# Nanobody design against a ChrR-like cupin domain

The nanobody covers a mixed surface on the target, a ChrR-like cupin domain-containing protein from Actinomycetota. A helix presents positively charged arginines beside a nonpolar patch, while neighboring strands and loops offer small hydrophobic side chains and exposed backbone.

Target sequence: MTTVTAPTDTLDTTQFDWIPLGNGVAFKPLAFGPGDVRQLLLRVEPGTVVSRHRHTGDVHAFNIDSWMAVGDEPCVIHIRVSGELQNLADDGTVVGSTDTASMHRRYLAWCESTGTSPHPLLKDHPQQR

Starting nanobody: QVQLQESGGGLVQPGGSLRLSCAASGSITSDSDMGWYRQAPGKQREQVATIYAGDFTDYADSVKGRFTISRDNAKNTVYLQMNSLKPEDTAVYYCNAEDSSGRYFGLYSWGQGTQVTVSS

The two are predicted to dock like this:
Amino acid sequence: MTTVTAPTDTLDTTQFDWIPLGNGVAFKPLAFGPGDVRQLLLRVEPGTVVSRHRHTGDVHAFNIDSWMAVGDEPCVIHIRVSGELQNLADDGTVVGSTDTASMHRRYLAWCESTGTSPHPLLKDHPQQR
Amino acid sequence: QVQLQESGGGLVQPGGSLRLSCAASGSITSDSDMGWYRQAPGKQREQVATIYAGDFTDYADSVKGRFTISRDNAKNTVYLQMNSLKPEDTAVYYCNAEDSSGRYFGLYSWGQGTQVTVSS
């Protein structure tokens, strides 16, 4: 079969599953890059309380659909983030963290569990361990 | 807050099987990431298996195909089914709960562990 198709390096996120993060939050990956950088779509369900957290790197966020934690509609956010997201208890203690490698691992685990082949642009983490 | 208690360890011959259980003292929802970790003498604690919020799983390469993690939310219990055990699986096994979204205070907790020894 030798048909001309869209390049496999093109993301069509309308065909992706939303991958659970728990607590009313899910994501779709857009990129896993060097320097502990990732781009994601986040979906935040209505009524979700976003917990205290700290970013160790840069954050660039852009609302695409609705406003986070305000209405009765899910909020969709495009985020480009570097470094760790550190979840904090009320006393400031770090109780969990997420980085690009851990999000990439979560994506690959989702693909394996659902029988989905990882997208070629998302299959590898360029700054691999 | 949430306390975790591991059980099901013991002495088993190579090729044998064990099933570990991790009972939680409080309600743990499918919104938590739960995992099994192990620590052999003189080594750092290493990840064995994780069951993510949404009930999909991840395994260390050394245990893929031999170990299966599962969760019963009605019983507040996470299991690790260990088959085809090898001497290098000998370790203290710990259950851990972590919330990637940061919502559940005190969920980042470890039990005392359960010893698994694989020896002829």
């Amino acid at each position: 079969m030798t048909t001309v198709t869209a390049p496999t390096d093109t993301l069509d996120t309308t065909q992706f599953d939303w991958i659970p993060l728990g607590n009313g939050v899910a994501f779709k990956p857009l990129a896993f890059g060097p320097g502990d950088v990732r781009q994601l779509l986040l979906r935040v369900e209505p009524g979700t309380v976003v917990s205290r957290h700290r970013h160790t790197g840069d954050v660039h966020a852009f609302n695409i659909d609705s406003w986070m934690a305000v209405g009765d509609e899910p909020c969709v956010i495009h985020i480009r983030v570097s470094g760790e997201l550190q979840n904090l208890a009320d006393d400031g203690t770090v109780v969990g963290s997420t980085d690009t490698a851990s999000m990439h691992r979560r994506y690959l685990a989702w693909c394996e569990s659902t029988g989905t082949s990882p997208h070629p642009l998302l299959k590898d983490h360029p700054q691999q361990r | 807050q949430v306390q975790l208690q591991e059980s099901g360890g013991g002495l088993v011959q190579p090729g044998g099987s064990l099933r570990l259980s991790c009972a939680a003292s409080g309600s743990i929802t499918s919104d938590s990431d739960m995992g099994w970790y192990r620590q052999a003498p003189g080594k750092q604690r290493e990840q064995v298996a994780t069951i993510y919020a949404g009930d999909f799983t991840d395994y260390a390469d050394s245990v893929k195909g031999r170990f299966t993690i599962s969760r019963d939310n009605a019983k507040n219990t996470v299991y690790l089914q260990m088959n085809s055990l090898k001497p290098e699986d000998t370790a203290v096994y710990y259950c851990n709960a972590e919330d990637s979204s940061g919502r559940y205070f005190g969920l980042y907790s470890w039990g005392q562990g359960t010893q698994v020894t694989v020896s002829s």

All structures and binding outcomes here are predicted, not measured. Numbering is sequential along each chain and follows no antibody scheme.

At the start, binder Asp33 in CDR1 and Asp58 in CDR2 form salt bridges with target Arg106 and Arg105, respectively. Binder Tyr52 and Phe56 lie against the same helix, while CDR3 reaches target Asn23, Ala89 and Val95. Every mutation is in the binder, and each mutant is compared with the parent sequence, meaning the best design so far.

## Asp33 to Trp, Ser101 to Pro

Taken together, tryptophan in place of Asp33 and proline in place of Ser101 appear to disfavor predicted binding strongly. The mutant has no reliable placement. Tryptophan cannot keep the salt bridge to target Arg106, and proline constrains CDR3 where serine meets target Asn23, so either could be responsible.

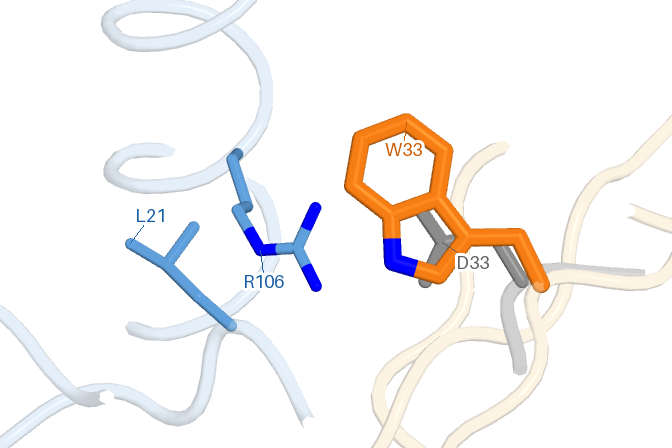
Tryptophan (orange) in place of Asp33 (gray), overlaid on the parent pose, with target Leu21 and Arg106 in blue. These views use one predicted model apiece and draw its polar contacts as dashes; the text goes by what most predictions agree on, which may be fewer bonds.

## Phe56 to Trp, Tyr108 to Leu

Judged against the parent sequence, tryptophan in place of Phe56 with leucine in place of Tyr108 confers greatly diminished predicted binding. Phe56 fits among target Ile19, Pro20, Arg106, Ala109 and Trp110, and Tyr108 in CDR3 rests on target Val95. A larger ring may crowd the first site, but no dependable complex emerges to show it.

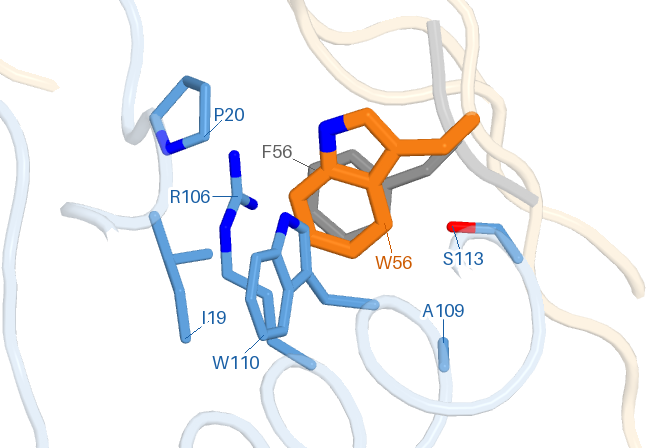
Tryptophan in place of Phe56, with target Ile19, Pro20, Arg106, Ala109 and Trp110.

## Arg103 to Lys

Per the model, lysine in place of Arg103 probably impairs recognition of the target severely. This CDR3 arginine has no consistent partner and lysine keeps its charge, so the contacts do not explain why the mutant fails to dock convincingly.

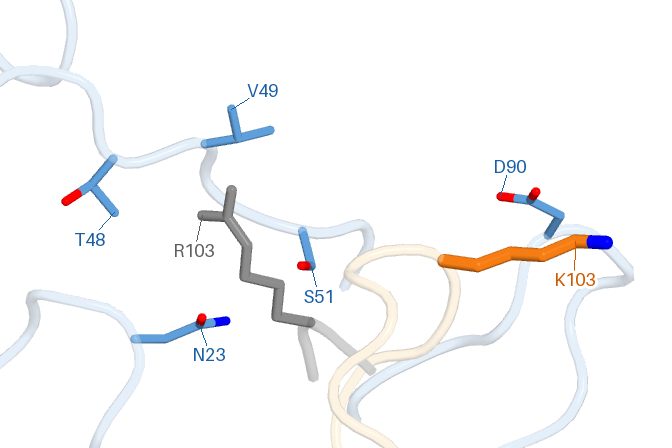
Lysine in place of Arg103, overlaid on the parent pose, with target Asn23, Thr48, Val49 and Asp90.

## Asp33 to Trp, Phe105 to Tyr

Taken as a pair, tryptophan in place of Asp33 and tyrosine in place of Phe105 appear to disfavor modelled binding strongly. The salt bridge to target Arg106 is again removed, and the CDR3 ring that lies against target Ala89 and Asp90 acquires a hydroxyl. The mutant's placement is uncertain. Losing Asp33 is a plausible cause, though it is not isolated.

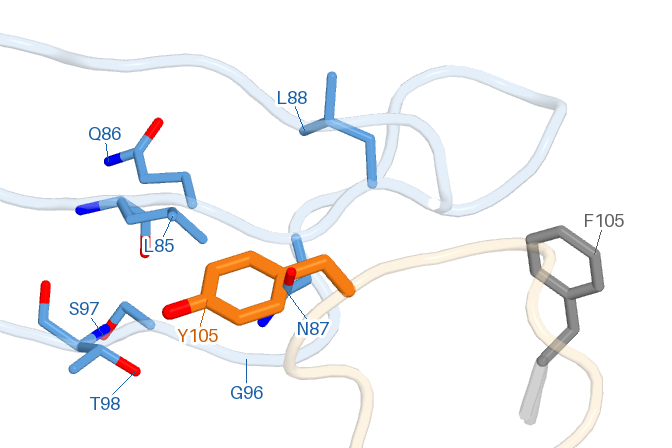
Tyrosine in place of Phe105, overlaid on the parent pose, with target Leu85, Asn87 and Gly96.

## Tyr52 to Phe, Arg103 to Lys

Against the parent sequence, phenylalanine in place of Tyr52 with lysine in place of Arg103 confers diminished predicted binding. The ring stays against target Arg106 and Ala109 without its hydroxyl, and Lys103 grazes target Asn23 and Ser51. Binder Glu98 and Phe105 lose their respective contacts with target Gly96 and Ala89, suggesting a less well seated CDR3.

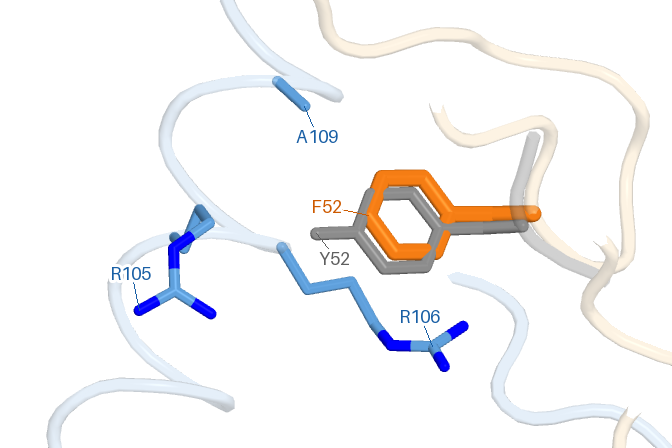
Phenylalanine in place of Tyr52, with target Arg105, Arg106 and Ala109.

## Phe105 to Tyr, Tyr108 to Arg

Per the model, tyrosine in place of Phe105 with arginine in place of Tyr108 probably enhances recognition. Position 105 trades packing against target Ala89 and Asp90 for a light touch on Asn87, and Arg108 only brushes target Val95, where tyrosine rested. More polar side chains may suit these CDR3 positions, but the thinner contacts do not explain the gain. Both mutations enter the parent sequence.

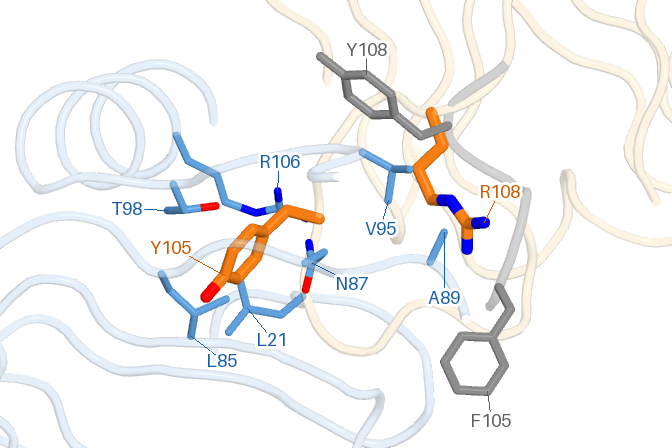
Tyrosine in place of Phe105 and arginine in place of Tyr108, with the old binder overlaid on the new pose near target Asn87, Ala89 and Val95.

## Tyr52 to Trp

Taken on its own, tryptophan in place of Tyr52 appears to disfavor predicted binding sharply. Tyrosine lies against target Arg106 and Ala109, whereas the mutant finds no settled position. Since phenylalanine keeps those contacts, the larger indole may be too bulky for this part of the helix.

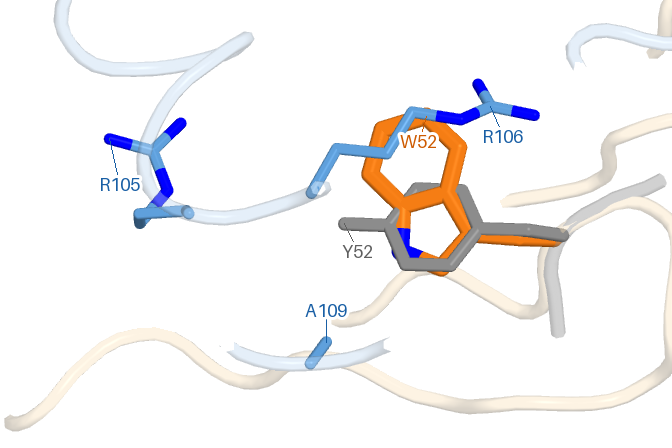
Tryptophan in place of Tyr52, with target Arg105, Arg106 and Ala109.

## Asp31 to Asn, Tyr105 to Asn

Judged against the parent sequence, asparagine in place of both Asp31 and Tyr105 confers essentially no change in predicted binding. In CDR1, Asn31 loses aspartate's hydrogen bond to the target Asn23 backbone and only skims target Gly22. However, Asn105 sits closer against target Asn87, binder Arg103 and Tyr104 gain backbone hydrogen bonds to target Asn23 and Val49, and Tyr104 meets target Val50. Gains and losses may cancel, and neither mutation is kept.

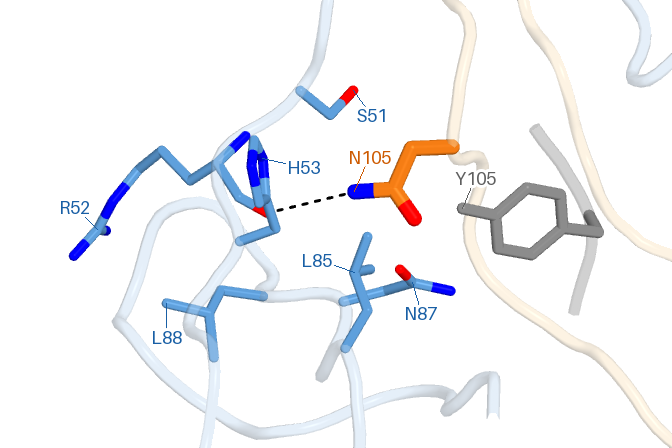
Asparagine in place of Tyr105, with the old binder overlaid on the new pose near target Ser51, Leu85 and Asn87.

## Asp31 to Ala, Leu107 to Val

Per the model, alanine in place of Asp31 with valine in place of Leu107 probably impairs recognition severely. No trustworthy complex results. Alanine's side chain cannot hydrogen bond to target Asn23, and valine shortens a CDR3 residue that scarcely reaches target Val95. Their effects cannot be separated.

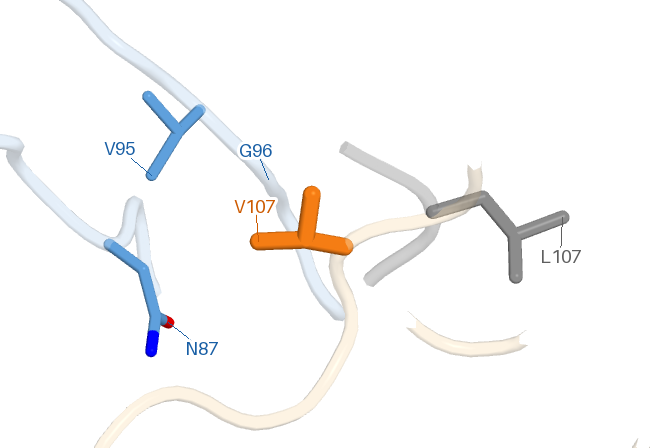
Valine in place of Leu107, with target Asn87, Val95 and Gly96.

## Asp31 to Phe

On its own, phenylalanine in place of Asp31 appears to disfavor computed binding strongly. Aspartate nestles against target Gly22 and bonds to the backbone of target Asn23, while the mutant cannot be placed with confidence. This turn seems to prefer a small polar partner, consistent with the tolerated asparagine.

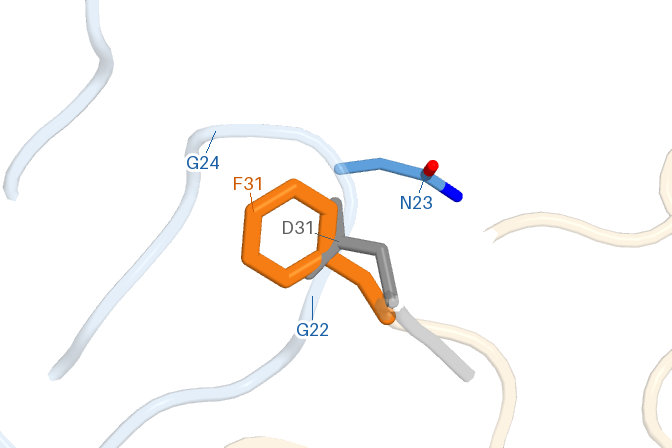
Phenylalanine in place of Asp31, overlaid on the parent pose, with target Gly22, Asn23 and Gly24.

## Phe56 to Arg, Thr57 to His

Relative to the parent sequence, arginine in place of Phe56 with histidine in place of Thr57 confers much weaker predicted binding. Thr57 only grazes target Ala109, but Phe56 fills the largely nonpolar patch beside it. Arginine would remove that ring and bring positive charge near target Arg106, which may be why this CDR2 mutant has no clear docking position.

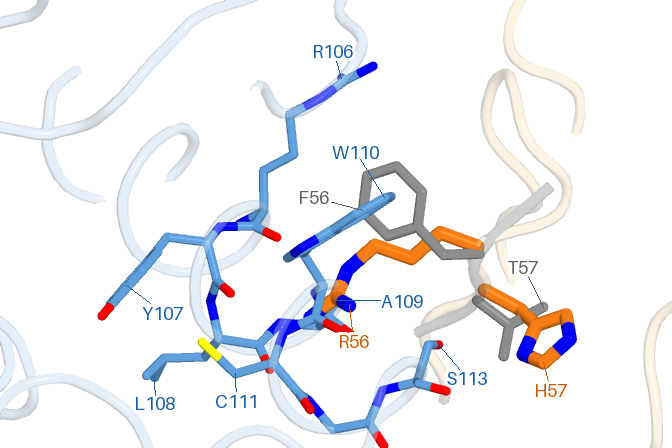
Arginine in place of Phe56 and histidine in place of Thr57, overlaid on the parent pose, with target Arg106, Ala109 and Trp110.

## Tyr104 to Arg

Per the model, arginine in place of Tyr104 probably enhances recognition of the target. The CDR3 tyrosine has no persistent contact, whereas arginine lies against target Val49 and hydrogen bonds through its backbone to target Asn23. The nanobody shifts, and Asn23 gains hydrogen bonds with binder Glu98 and the backbones of binder Asp31 and Asp99.

In exchange, binder Tyr52 and Asp58 leave target Ala109, and Phe56 leaves target Ile19. Arginine forms no salt bridge, so the benefit may come from reseating the loops around Asn23. The mutation joins the parent sequence.

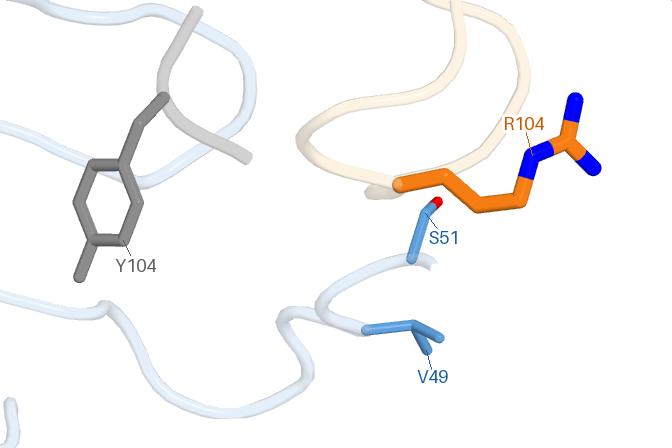
Arginine in place of Tyr104, with the old binder overlaid on the new pose near target Val49 and Ser51.

## Leu107 to Glu, Arg108 to Pro

Taken together, glutamate in place of Leu107 and proline in place of Arg108 appear neutral for predicted binding. In the parent's CDR3, Leu107 brushes target Ser51 and Arg108 now rests on target Val95, but neither replacement holds a contact. The pose moves, breaking the bonds from binder Asp31, Glu98 and Asp99 to target Asn23.

Possibly in compensation, binder Tyr52 regains target Ala109, Phe56 regains target Ile19, and the Thr57 backbone bonds to target Ser113. The parent sequence stands.

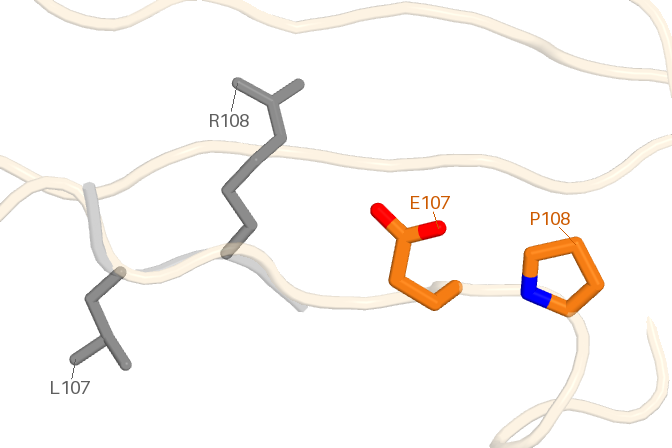
Glutamate in place of Leu107 and proline in place of Arg108, with the old binder overlaid on the new pose and no target residue near enough to draw.

## Tyr52 to Asn, Phe56 to Trp

Judged against the parent sequence, asparagine in place of Tyr52 with tryptophan in place of Phe56 confers greatly diminished modelled binding. One mutation removes a ring from target Arg106, and the other enlarges the ring among target Pro20, Arg106, Ala109 and Trp110. No reliable arrangement is found, and either could spoil the fit of CDR2.

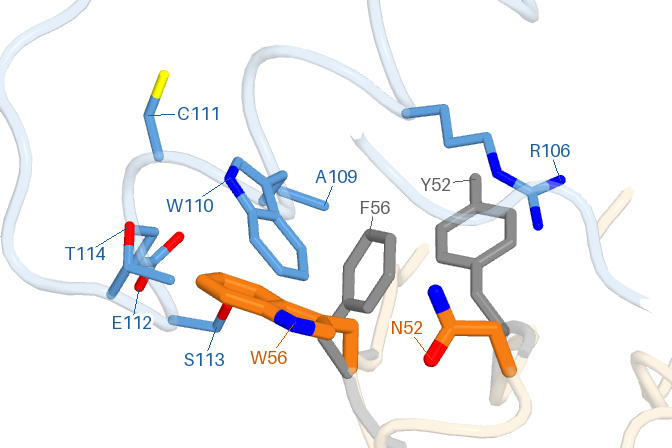
Asparagine in place of Tyr52 and tryptophan in place of Phe56, overlaid on the parent pose, with target Arg106, Ala109 and Trp110.

## Asp58 to Tyr, Gly106 to Thr

Per the model, tyrosine in place of Asp58 with threonine in place of Gly106 probably impairs recognition. Tyr58 still touches target Arg105 but cannot form the salt bridge. In CDR3, glycine's backbone bond to target Asn87 gives way to hydrogen bonds from threonine to target Ser51. The pose trades Asn23 bonds for helix-side contacts just as the neutral Glu107 and Pro108 mutant does, so the lost salt bridge or glycine seems a likelier cause.

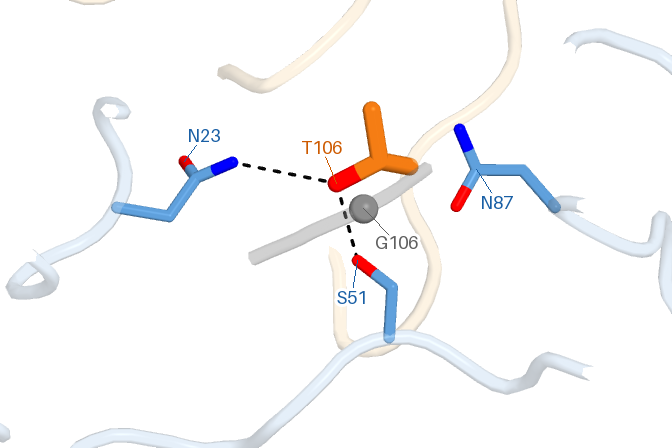
Threonine in place of Gly106, with target Asn23, Ser51 and Asn87.

## Arg103 to Ser

Taken on its own, serine in place of Arg103 appears to disfavor predicted binding. In this parent, arginine lies along target Thr48 and pairs backbone to backbone with target Val49. Serine instead touches and hydrogen bonds to target Asn23. The nanobody shifts, regaining packing on target Ala109 but losing the Asn23 bonds from binder Asp31, Glu98 and Asp99. A long side chain may help keep CDR3 aligned with Val49.

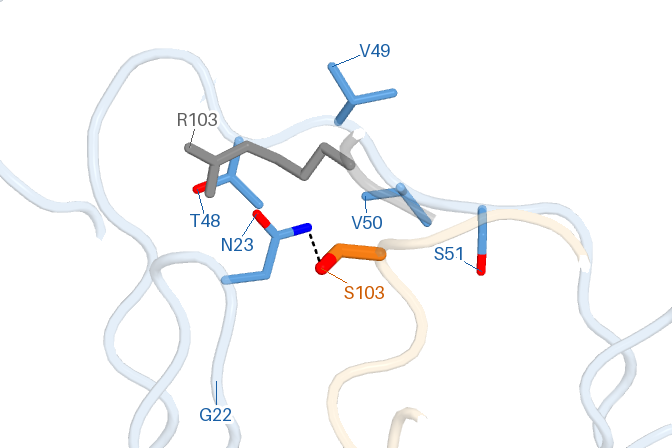
Serine in place of Arg103, with the old binder overlaid on the new pose near target Asn23, Thr48 and Val49.

## Arg103 to Lys, beside Arg104

Against the current parent sequence, lysine in place of Arg103 confers no appreciable change in predicted binding. It loses the packing on target Thr48 but keeps the backbone bond with target Val49, suggesting that the bond matters more. The same mutation is very costly in the starting design, so its effect depends on the surrounding loop. Arginine is retained.

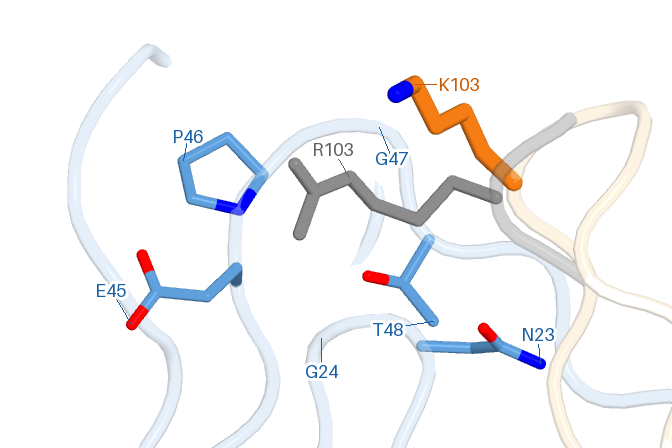
Lysine in place of Arg103, with target Asn23, Glu45, Gly47 and Thr48.

## The resulting design and what the target wants

The best design carries tyrosine in place of Phe105, arginine in place of Tyr108 and arginine in place of Tyr104. It is predicted to bind far better than the start, with a confidently modelled interface.

Final sequence: QVQLQESGGGLVQPGGSLRLSCAASGSITSDSDMGWYRQAPGKQREQVATIYAGDFTDYADSVKGRFTISRDNAKNTVYLQMNSLKPEDTAVYYCNAEDSSGRRYGLRSWGQGTQVTVSS

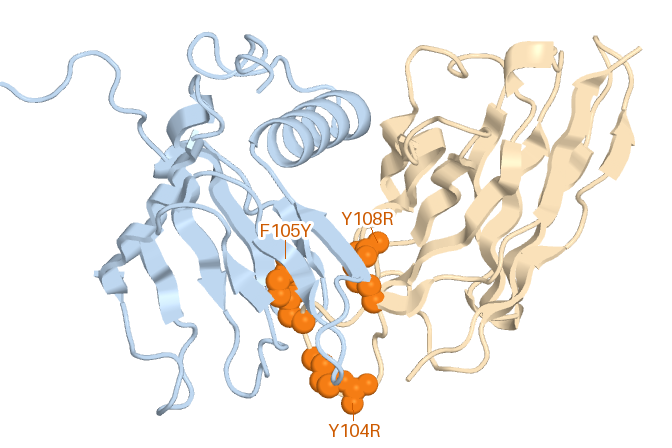
The whole final complex, with the target pale blue, the binder pale orange and side chains that differ from the start as orange spheres.

On the target helix, the predictions favor acidic binder residues at 33 and 58, facing target Arg106 and Arg105, although neither is mutated alone. They also favor single aromatic rings at binder positions 52 and 56. At the target's Gly22 and Asn23 turn, a small polar residue suits binder position 31.

In CDR3, the favored design relies heavily on backbone hydrogen bonds. Binder Asp99 and Arg104 bond this way to target Asn23, and Gly106 to target Asn87. Binder Tyr105 pairs with the backbone of target Val49 and Ser51 while packing against target Leu21 and Val25. The predictions prefer arginine to tyrosine at 104 and, beside it, accept arginine or lysine at 103. Tyr105 and Arg108 are favored as a pair, with Arg108 and the binder's framework Trp110 covering target Val95.

The predictions argue against tryptophan at binder position 52, phenylalanine at 31 and serine at 103. Paired mutations also caution against giving up either salt bridge or putting a larger or charged side chain at 56.